# Tuning a minibinder for a bacterial DsbA-like protein

The target is a bacterial DSBA-like thioredoxin domain-containing protein, possibly just one domain of it.

Target sequence: MVSIKAEIPGSLAIRWKTFSLDQQKSKKGPDFMMWAHPDYPSQGIPALVAAKAAKNQGEPAFMRYHLAAFEARHEKGKDIADREVLREIATTARLDLVEFEQDMANNKTWQAVGEDHTESKSEYGVFGVPTMAFGKGQAVFVKLSAIPESKEDRISLFELIFNMGVKRPYLHELKRAEETGDIGIQLK

Starting 68-residue minibinder: MPLDDRDPAGRLVAFLRRVAEEMAEDGIPPPEIYMVGLEDEDGDPTTVFIVMDVDPAALDAYFERRRR

Co-folded model of the target and the binder:
């Protein structure tokens, strides 16, 4: 292996890994691995396998898959556990369908989902998503309702997260309190 | 990934990408992010998990420099 991918200097390198909430919430016991049972009715494992298949075709293909899967689930109300729906998503994402179908049928693709999940739990203690980590044992569950608008605010927020994950290990949990009073939530 | 501000995982990735670019502009090598998946706000099984591999000492120095 001589060729190293040409990385864009000064850019963020992303390694995409999967984590199954279905497996995390499972009541089947610690020895049951949903990815080893492709016929088991899982809401999300097939979609994670399809994400691995899309990622095998490169990051642009993966990003198109992600968008198409989100639209299928939330705008079209489709069942992303349905293999025919995943094929439609792959078509919308302009994936190579021959490779996609080969990867979906390949036990190694399903095992790769399981390897990511096991690594996430054993090395980083992941219990939910989204989670980010600075290293082993330095993972933080982080949900943002918006991205701060200024560079200074973005950097300051990142520093806060870094403090919790790395510098202040005694800070076990920091959670925004529930709002009191009228929230006025409307779906538009 | 700014696919949609409705997506907490995509929002976190987009935030981290912007921070990494801004840190690179400020002379800090961008962190490596290892784990990202798919998730929507309804808790559907497509998930995002992110790992940043970064030198803590370099980040400390960066934050100290910015405070001056």
């Amino acid at each position: 292996m001589v060729s190293i991918k040409a990385e864009i200097p000064g850019s963020l390198a992303i390694r995409w890994k999967t984590f199954s909430l279905d497996q995390q919430k499972s009541k089947k016991g610690p020895d049951f691995m949903m990815w080893a049972h492709p016929d088991y009715p899982s809401q999300g494992i097939p979609a994670l396998v399809a994400a691995k298949a899309a990622k095998n075709q490169g990051e642009p293909a993966f990003m198109r898959y992600h968008l198409a899967a989100f639209e299928a689930r939330h705008e079209k109300g489709k069942d992303i556990a349905d293999r025919e729906v995943l094929r439609e998503i792959a078509t919308t994402a302009r994936l190579d369908l021959v490779e996609f179908e080969q990867d979906m049928a390949n036990n190694k693709t399903w095992q790769a989902v399981g390897e990511d999940h096991t690594e996430s739990k054993s090395e980083y203690g992941v219990f939910g998503v989204p989670t980010m980590a600075f290293g082993k044992g330095q993972a933080v569950f982080v949900k943002l309702s918006a991205i701060p608008e200024s560079k200074e605010d973005r950097i300051s927020l990142f520093e806060l997260i870094f403090n919790m994950g790395v510098k202040r290990p005694y800070l076990h949990e920091l959670k925004r309190a529930e709002e009191t009073g009228d929230i006025g939530i409307q779906l538009k | 990934m700014p696919l949609d501000d409705r997506d907490p995982a995509g929002r976190l990735v987009a935030f981290l990408r912007r921070v990494a670019e801004e840190m690179a502009e400020d002379g800090i090598p961008p962190p490596e992010i290892y784990m990202v998946g798919l998730e929507d706000e309804d808790g559907d099984p497509t998930t995002v998990f992110i790992v940043m591999d970064v030198d803590p000492a370099a980040l400390d120095a960066y934050f100290e420099r910015r405070r001056r």

The binder's two strands pair with target strands, strand 1 along A13 to K17 and strand 2 along T131 to A133. Helix 1 rests on a hydrophobic patch around target M132, L144 and F158, while helix 2 covers target I155, F158 and F162.

All structures and outcomes here are computed, not measured. Each candidate modifies the baseline, the best design so far. Swapped residues belong to the binder, and their contact partners to the target.

## 1. R11→M, E22→S, Y62→F, R66→M

On helix 1, R11 hydrogen-bonds to target L144's backbone and E22 forms a salt bridge with R154. On helix 2, Y62 and R66 touch I155. Does binding rise after these swaps?

Prediction: No, it stays about flat.

Both polar links disappear, but M11 still lies along target L144 to I147. Relieving R66's repulsion with K151 may offset the losses.

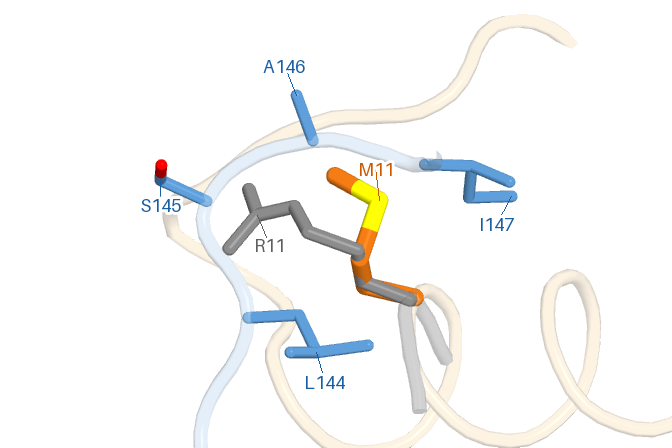
R11→M beside target L144 to I147, with the old side chain gray, the new orange and the target blue. Each close-up shows one of several predicted models, with close polar atoms joined by dashes; the text counts only contacts that most of the models share.

## 2. A9→W, F15→I, E22→V, E39→Y

On helix 1, A9 grazes target P130, F15 nestles among L144, I147 and F158, and E22 pairs with R154. Strand 1's E39 skims L21. How is binding affected?

Prediction: Very negatively.

W9 reaches target W16 and Y39 reaches L48, but I15 loses L144 and I147, and V22 cannot form a salt bridge. An underfilled hydrophobic patch may contribute.

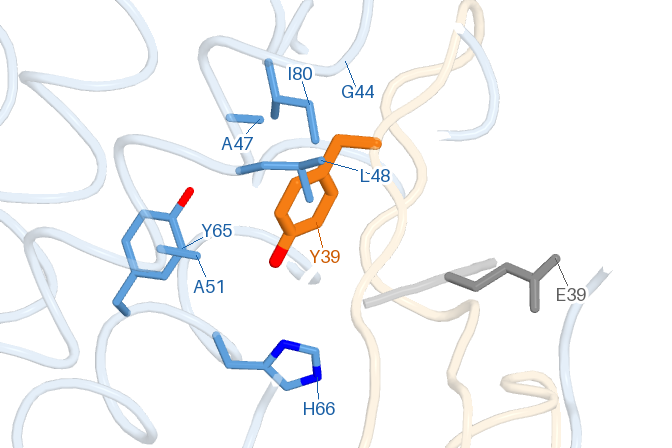
E39→Y near target G44, A47, L48 and I80, with the old binder overlaid on the new pose.

## 3. M1→P, Y34→E, V36→E, V48→P

Strand 1's Y34 and V36 make backbone bonds with target R15 and K17. Terminal M1 has no steady partner, and strand 2's V48 brushes V129. Does binding go down?

Prediction: No, it stays roughly level.

Both glutamates form salt bridges with target K17, and E34 also with R15, but their backbone bonds vanish. These effects may cancel.

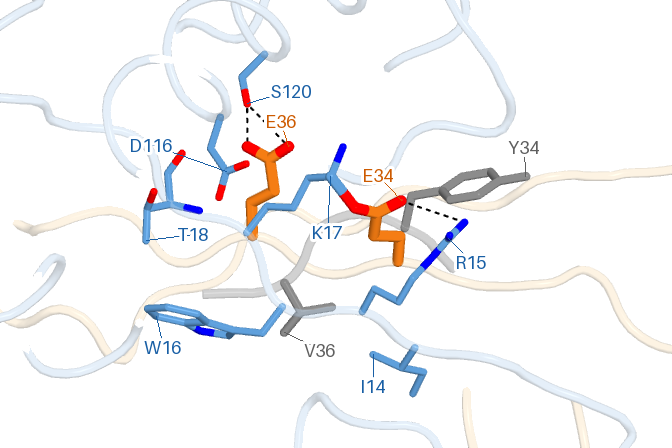
Y34→E and V36→E near target R15, K17 and S120.

## 4. E22→P, A24→R, M35→Q, P45→A

On helix 1, E22 pairs with target R154 and A24 grazes G10. In the strands, M35 bonds to R15's backbone and P45 skims L48. Does binding rise?

Prediction: No, it falls.

R24 and Q35 gain contacts, but binder positions 22 and 26 lose their salt bridges. Proline may distort the helix.

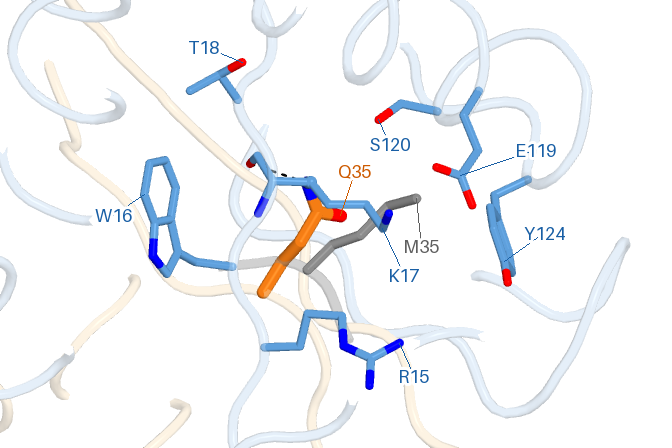
M35→Q beside target R15, W16 and K17.

## 5. R18→W, M23→Y, D40→T, G43→Y

Helix 1's R18 and M23 touch target R154 and F158, respectively. In the strands, D40 meets H74 and G43 lacks a steady partner. How is binding affected?

Prediction: Very negatively.

The candidate cannot be placed reliably on the target, so contacts cannot explain the drop.

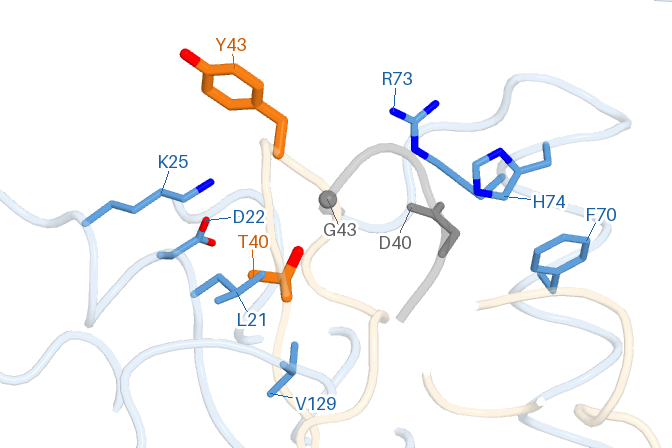
D40→T and G43→Y near target R73 and H74, with the candidate overlaid on the baseline pose.

## 6. F15→W, V19→F, A20→V

Along helix 1, F15 and V19 share target R154 and F158, while A20 touches L12. Does binding go down?

Prediction: Yes, it does.

W15 reaches target M132 and I161 but leaves I147 and P148. The binder shifts, and its L16 loses M132, suggesting that the added bulk crowds this face.

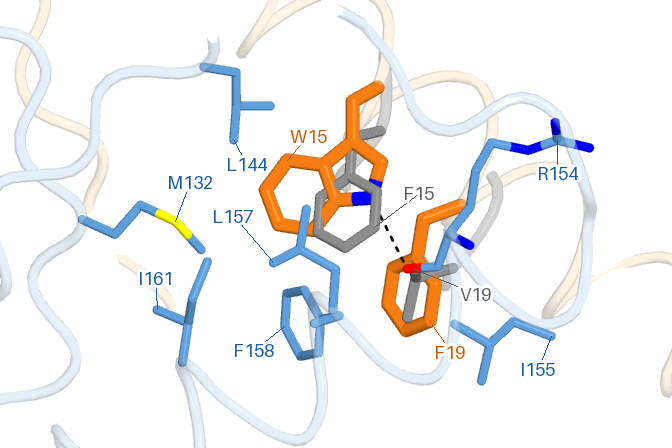
F15→W and V19→F among target M132, I155, F158 and I161.

## 7. R6→T, R17→Y, L59→H

Loop residue R6 touches target F70 and pairs with E75. Helix 1's R17 lies against L12 and I14, and helix 2's L59 against F158 and F162. Does binding rise?

Prediction: No, it falls.

Y17 adds target I8, but T6 loses both partners. H59 keeps its aromatic neighbours, which probably suit a polar ring less than leucine.

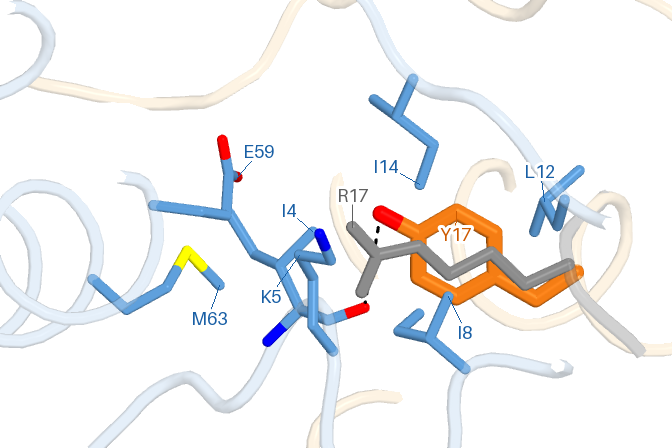
R17→Y beside target I8, L12 and I14.

## 8. E22→R, I33→T, I50→L

Helix 1's E22 pairs with target R154. In the strands, I33 and I50 make backbone bonds, with I33 touching L12 and I14, and I50 touching M132. How is binding affected?

Prediction: Negatively.

R22 pairs with target E152 instead, T33 loses its backbone bonds and most packing, and L50 leaves M132. Looser strands are a plausible cause.

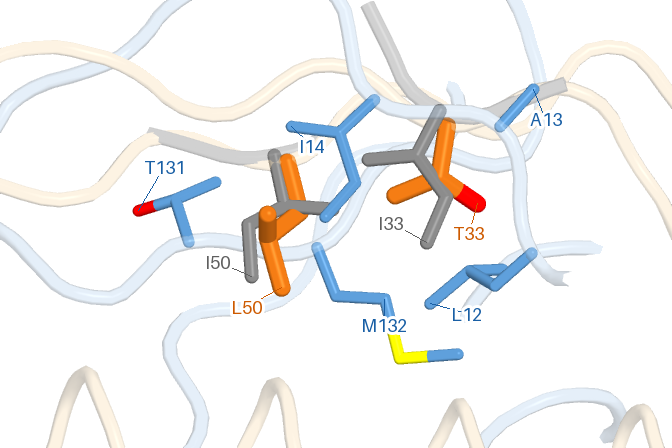
I33→T and I50→L near target L12, I14 and M132.

## 9. R17→V, Y34→E, G37→A, M52→F

Helix 1's R17 touches target L12 and I14. In the strands, Y34 lies against R15, G37 grazes K17 and M52 meets F158. Does binding go down?

Prediction: No, it goes up instead.

E34 forms salt bridges with target R15 and K17, A37 makes backbone bonds with K17 and F19, and F52 spans M132 and F158. V17 meets P9 and L12. Better pairing and packing may act together, and all four swaps enter the baseline.

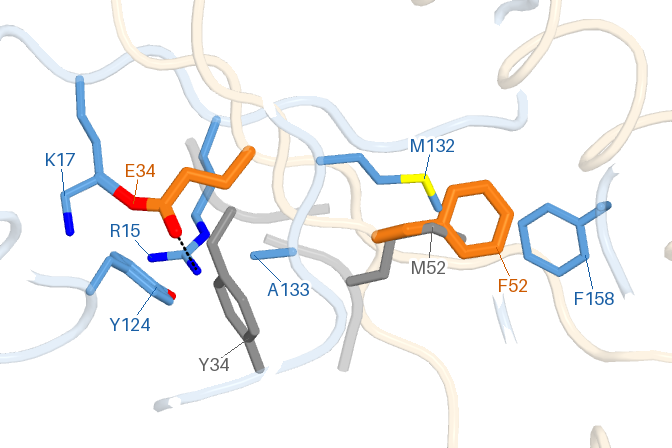
Y34→E and M52→F with target R15, K17, M132 and F158.

## 10. E22→D, V36→E, V48→P

Helix 1's E22 still pairs with target R154. In the strands, V36 now lies along K17 to F19, and V48 touches V129. Does binding rise?

Prediction: No, it falls.

The binder shifts. D22 keeps its salt bridge, but P48 leaves target V129. E36 pairs with R15 and K17 yet approaches E119, where repulsion may erode the gain.

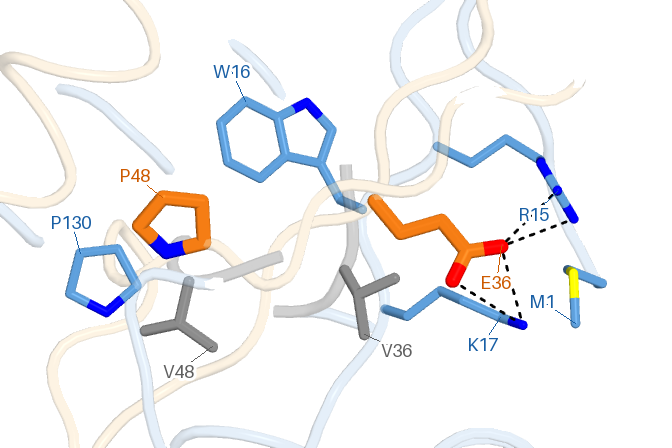
V36→E and V48→P near target R15, K17 and P130, with the old binder overlaid on the new pose.

## 11. L3→F, E39→L, F63→L

Loop residue L3 brushes target I4. Strand 1's E39 bonds to the backbone of L21 and D22, close to D22's negative charge. Helix 2's F63 touches I155, F158, E159 and F162. How is binding affected?

Prediction: Positively.

The binder resettles, with F3 on target P9 and L12. L39 meets F62 and makes backbone bonds with K17 and F19, while L63 keeps only E159 and F162. The new hydrophobic contacts may outweigh the losses. All three swaps join the baseline.

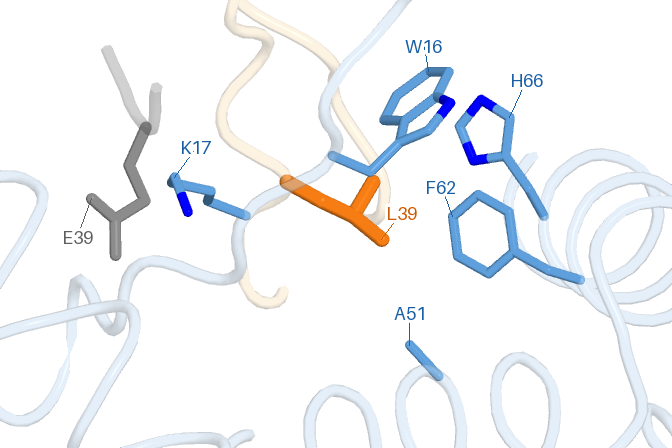
E39→L near target K17 and F62, with the old binder overlaid on the new pose.

## 12. V17→I, E34→D, V51→A, L63→V

In the helices, V17 touches target P9 and L12, and L63 touches E159 and F162. In the strands, E34 pairs with R15 and V51 meets G135. Does binding go down?

Prediction: Yes, sharply.

D34 keeps the salt bridge, but the pose moves: I17 trades target P9 for I8, A51 loses G135 and V63 loses F162. The shorter side chains may pack too loosely.

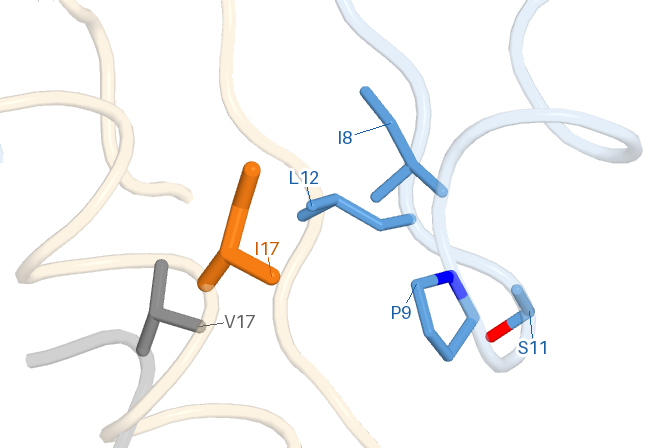
V17→I among target I8, P9 and L12.

## 13. P8→A, E34→A, D42→L

Helix 1's P8 rests on target P130 and K143. Strand 1's E34 pairs with R15, and loop residue D42 with R73. Does binding rise?

Prediction: No, it falls steeply.

Both salt bridges vanish, and A8 only grazes its neighbours. Leaving two target arginines without these acidic partners probably contributes.

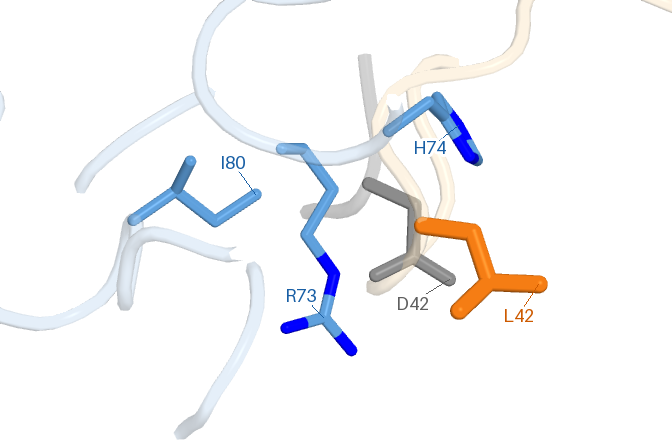
D42→L beside target R73 and H74.

## 14. A37→I, F52→L, Y62→L

In the strands, A37 touches target W16 and F52 makes backbone bonds with A133 and G135. Helix 2's Y62 touches I155. How is binding affected?

Prediction: Negatively.

I37 adds target I14, L62 keeps I155, and L52 gains M132 but loses the G135 bond. Weaker strand pairing may matter, though the contacts give no clear explanation.

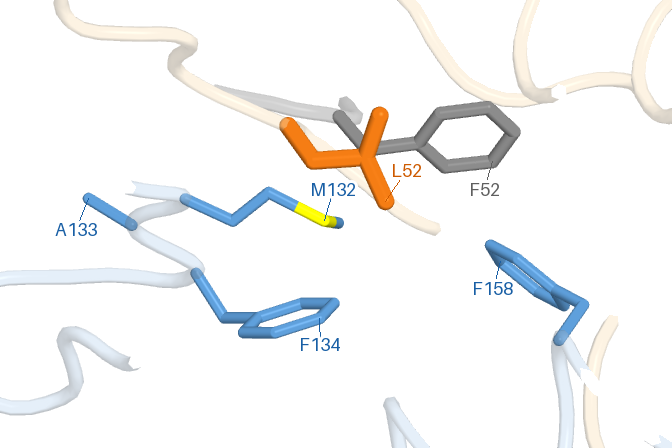
F52→L among target M132, F134 and F158.

## 15. R6→H, P31→F, F49→T

In the loops, R6 now lacks a steady partner and P31 skims target S11. Strand 2's F49 sits among Y124, F127, T131, A133 and A139. Does binding go down?

Prediction: Yes, by a lot.

H6 finds target F70 and F31 bonds to S11's backbone, but the binder shifts and T49 touches only V126. Threonine is probably too small and polar for the ring's pocket.

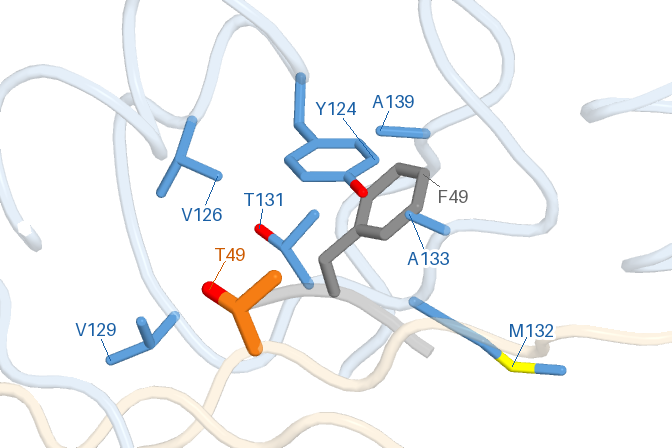
F49→T near target Y124, V126, T131 and A139.

## 16. R11→W, V36→W, L39→W, L59→N

In the helices, R11 lies along target L144 to I147, and L59 touches F134, F158 and F162. On strand 1, V36 meets K17 and Y124, and L39 meets F62. Does binding rise?

Prediction: No, it falls sharply.

The tryptophans find partners, but the pose shifts, position 39 loses its backbone bonds and N59 keeps only target F162. Crowding and lost hydrophobic packing may both contribute.

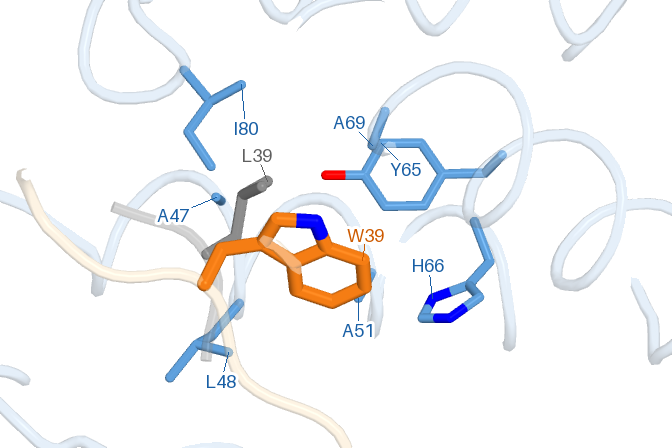
L39→W near target L48, Y65 and I80, with the old binder overlaid on the new pose.

## What this target wants

Candidate 11 is the best design, carrying L3→F, R17→V, Y34→E, G37→A, E39→L, M52→F and F63→L. Its predicted binding is far better than the starting design's.

Final sequence: MPFDDRDPAGRLVAFLVRVAEEMAEDGIPPPEIEMVALLDEDGDPTTVFIVFDVDPAALDAYLERRRR

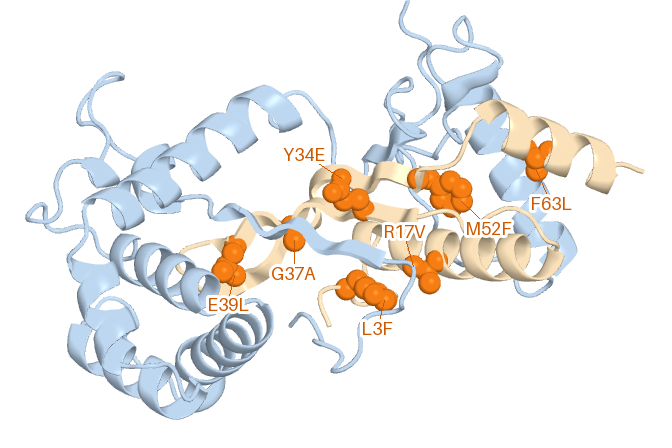
The final complex, with the target pale blue, the binder pale orange and the changed side chains as orange spheres.

Swaps always come in groups, so lessons about single positions are inferences.

The predictions favor backbone pairing along both binder strands, supported by small A37, aliphatic I33, L39 and I50, and aromatic F49 and F52. They also favor snug hydrophobic cover: binder F15, V19 and L59 around target F158, and binder F3 and V17 on target P9 and L12. Acidic side chains suit binder positions 34 and 42, opposite target R15 and R73.

They disfavor removing those acids, placing polar residues at binder positions 33, 49 or 59, putting proline at 22, and adding bulky rings at 19, 36 or 39. Extra side-chain contacts seldom appear to repay the loss of strand pairing.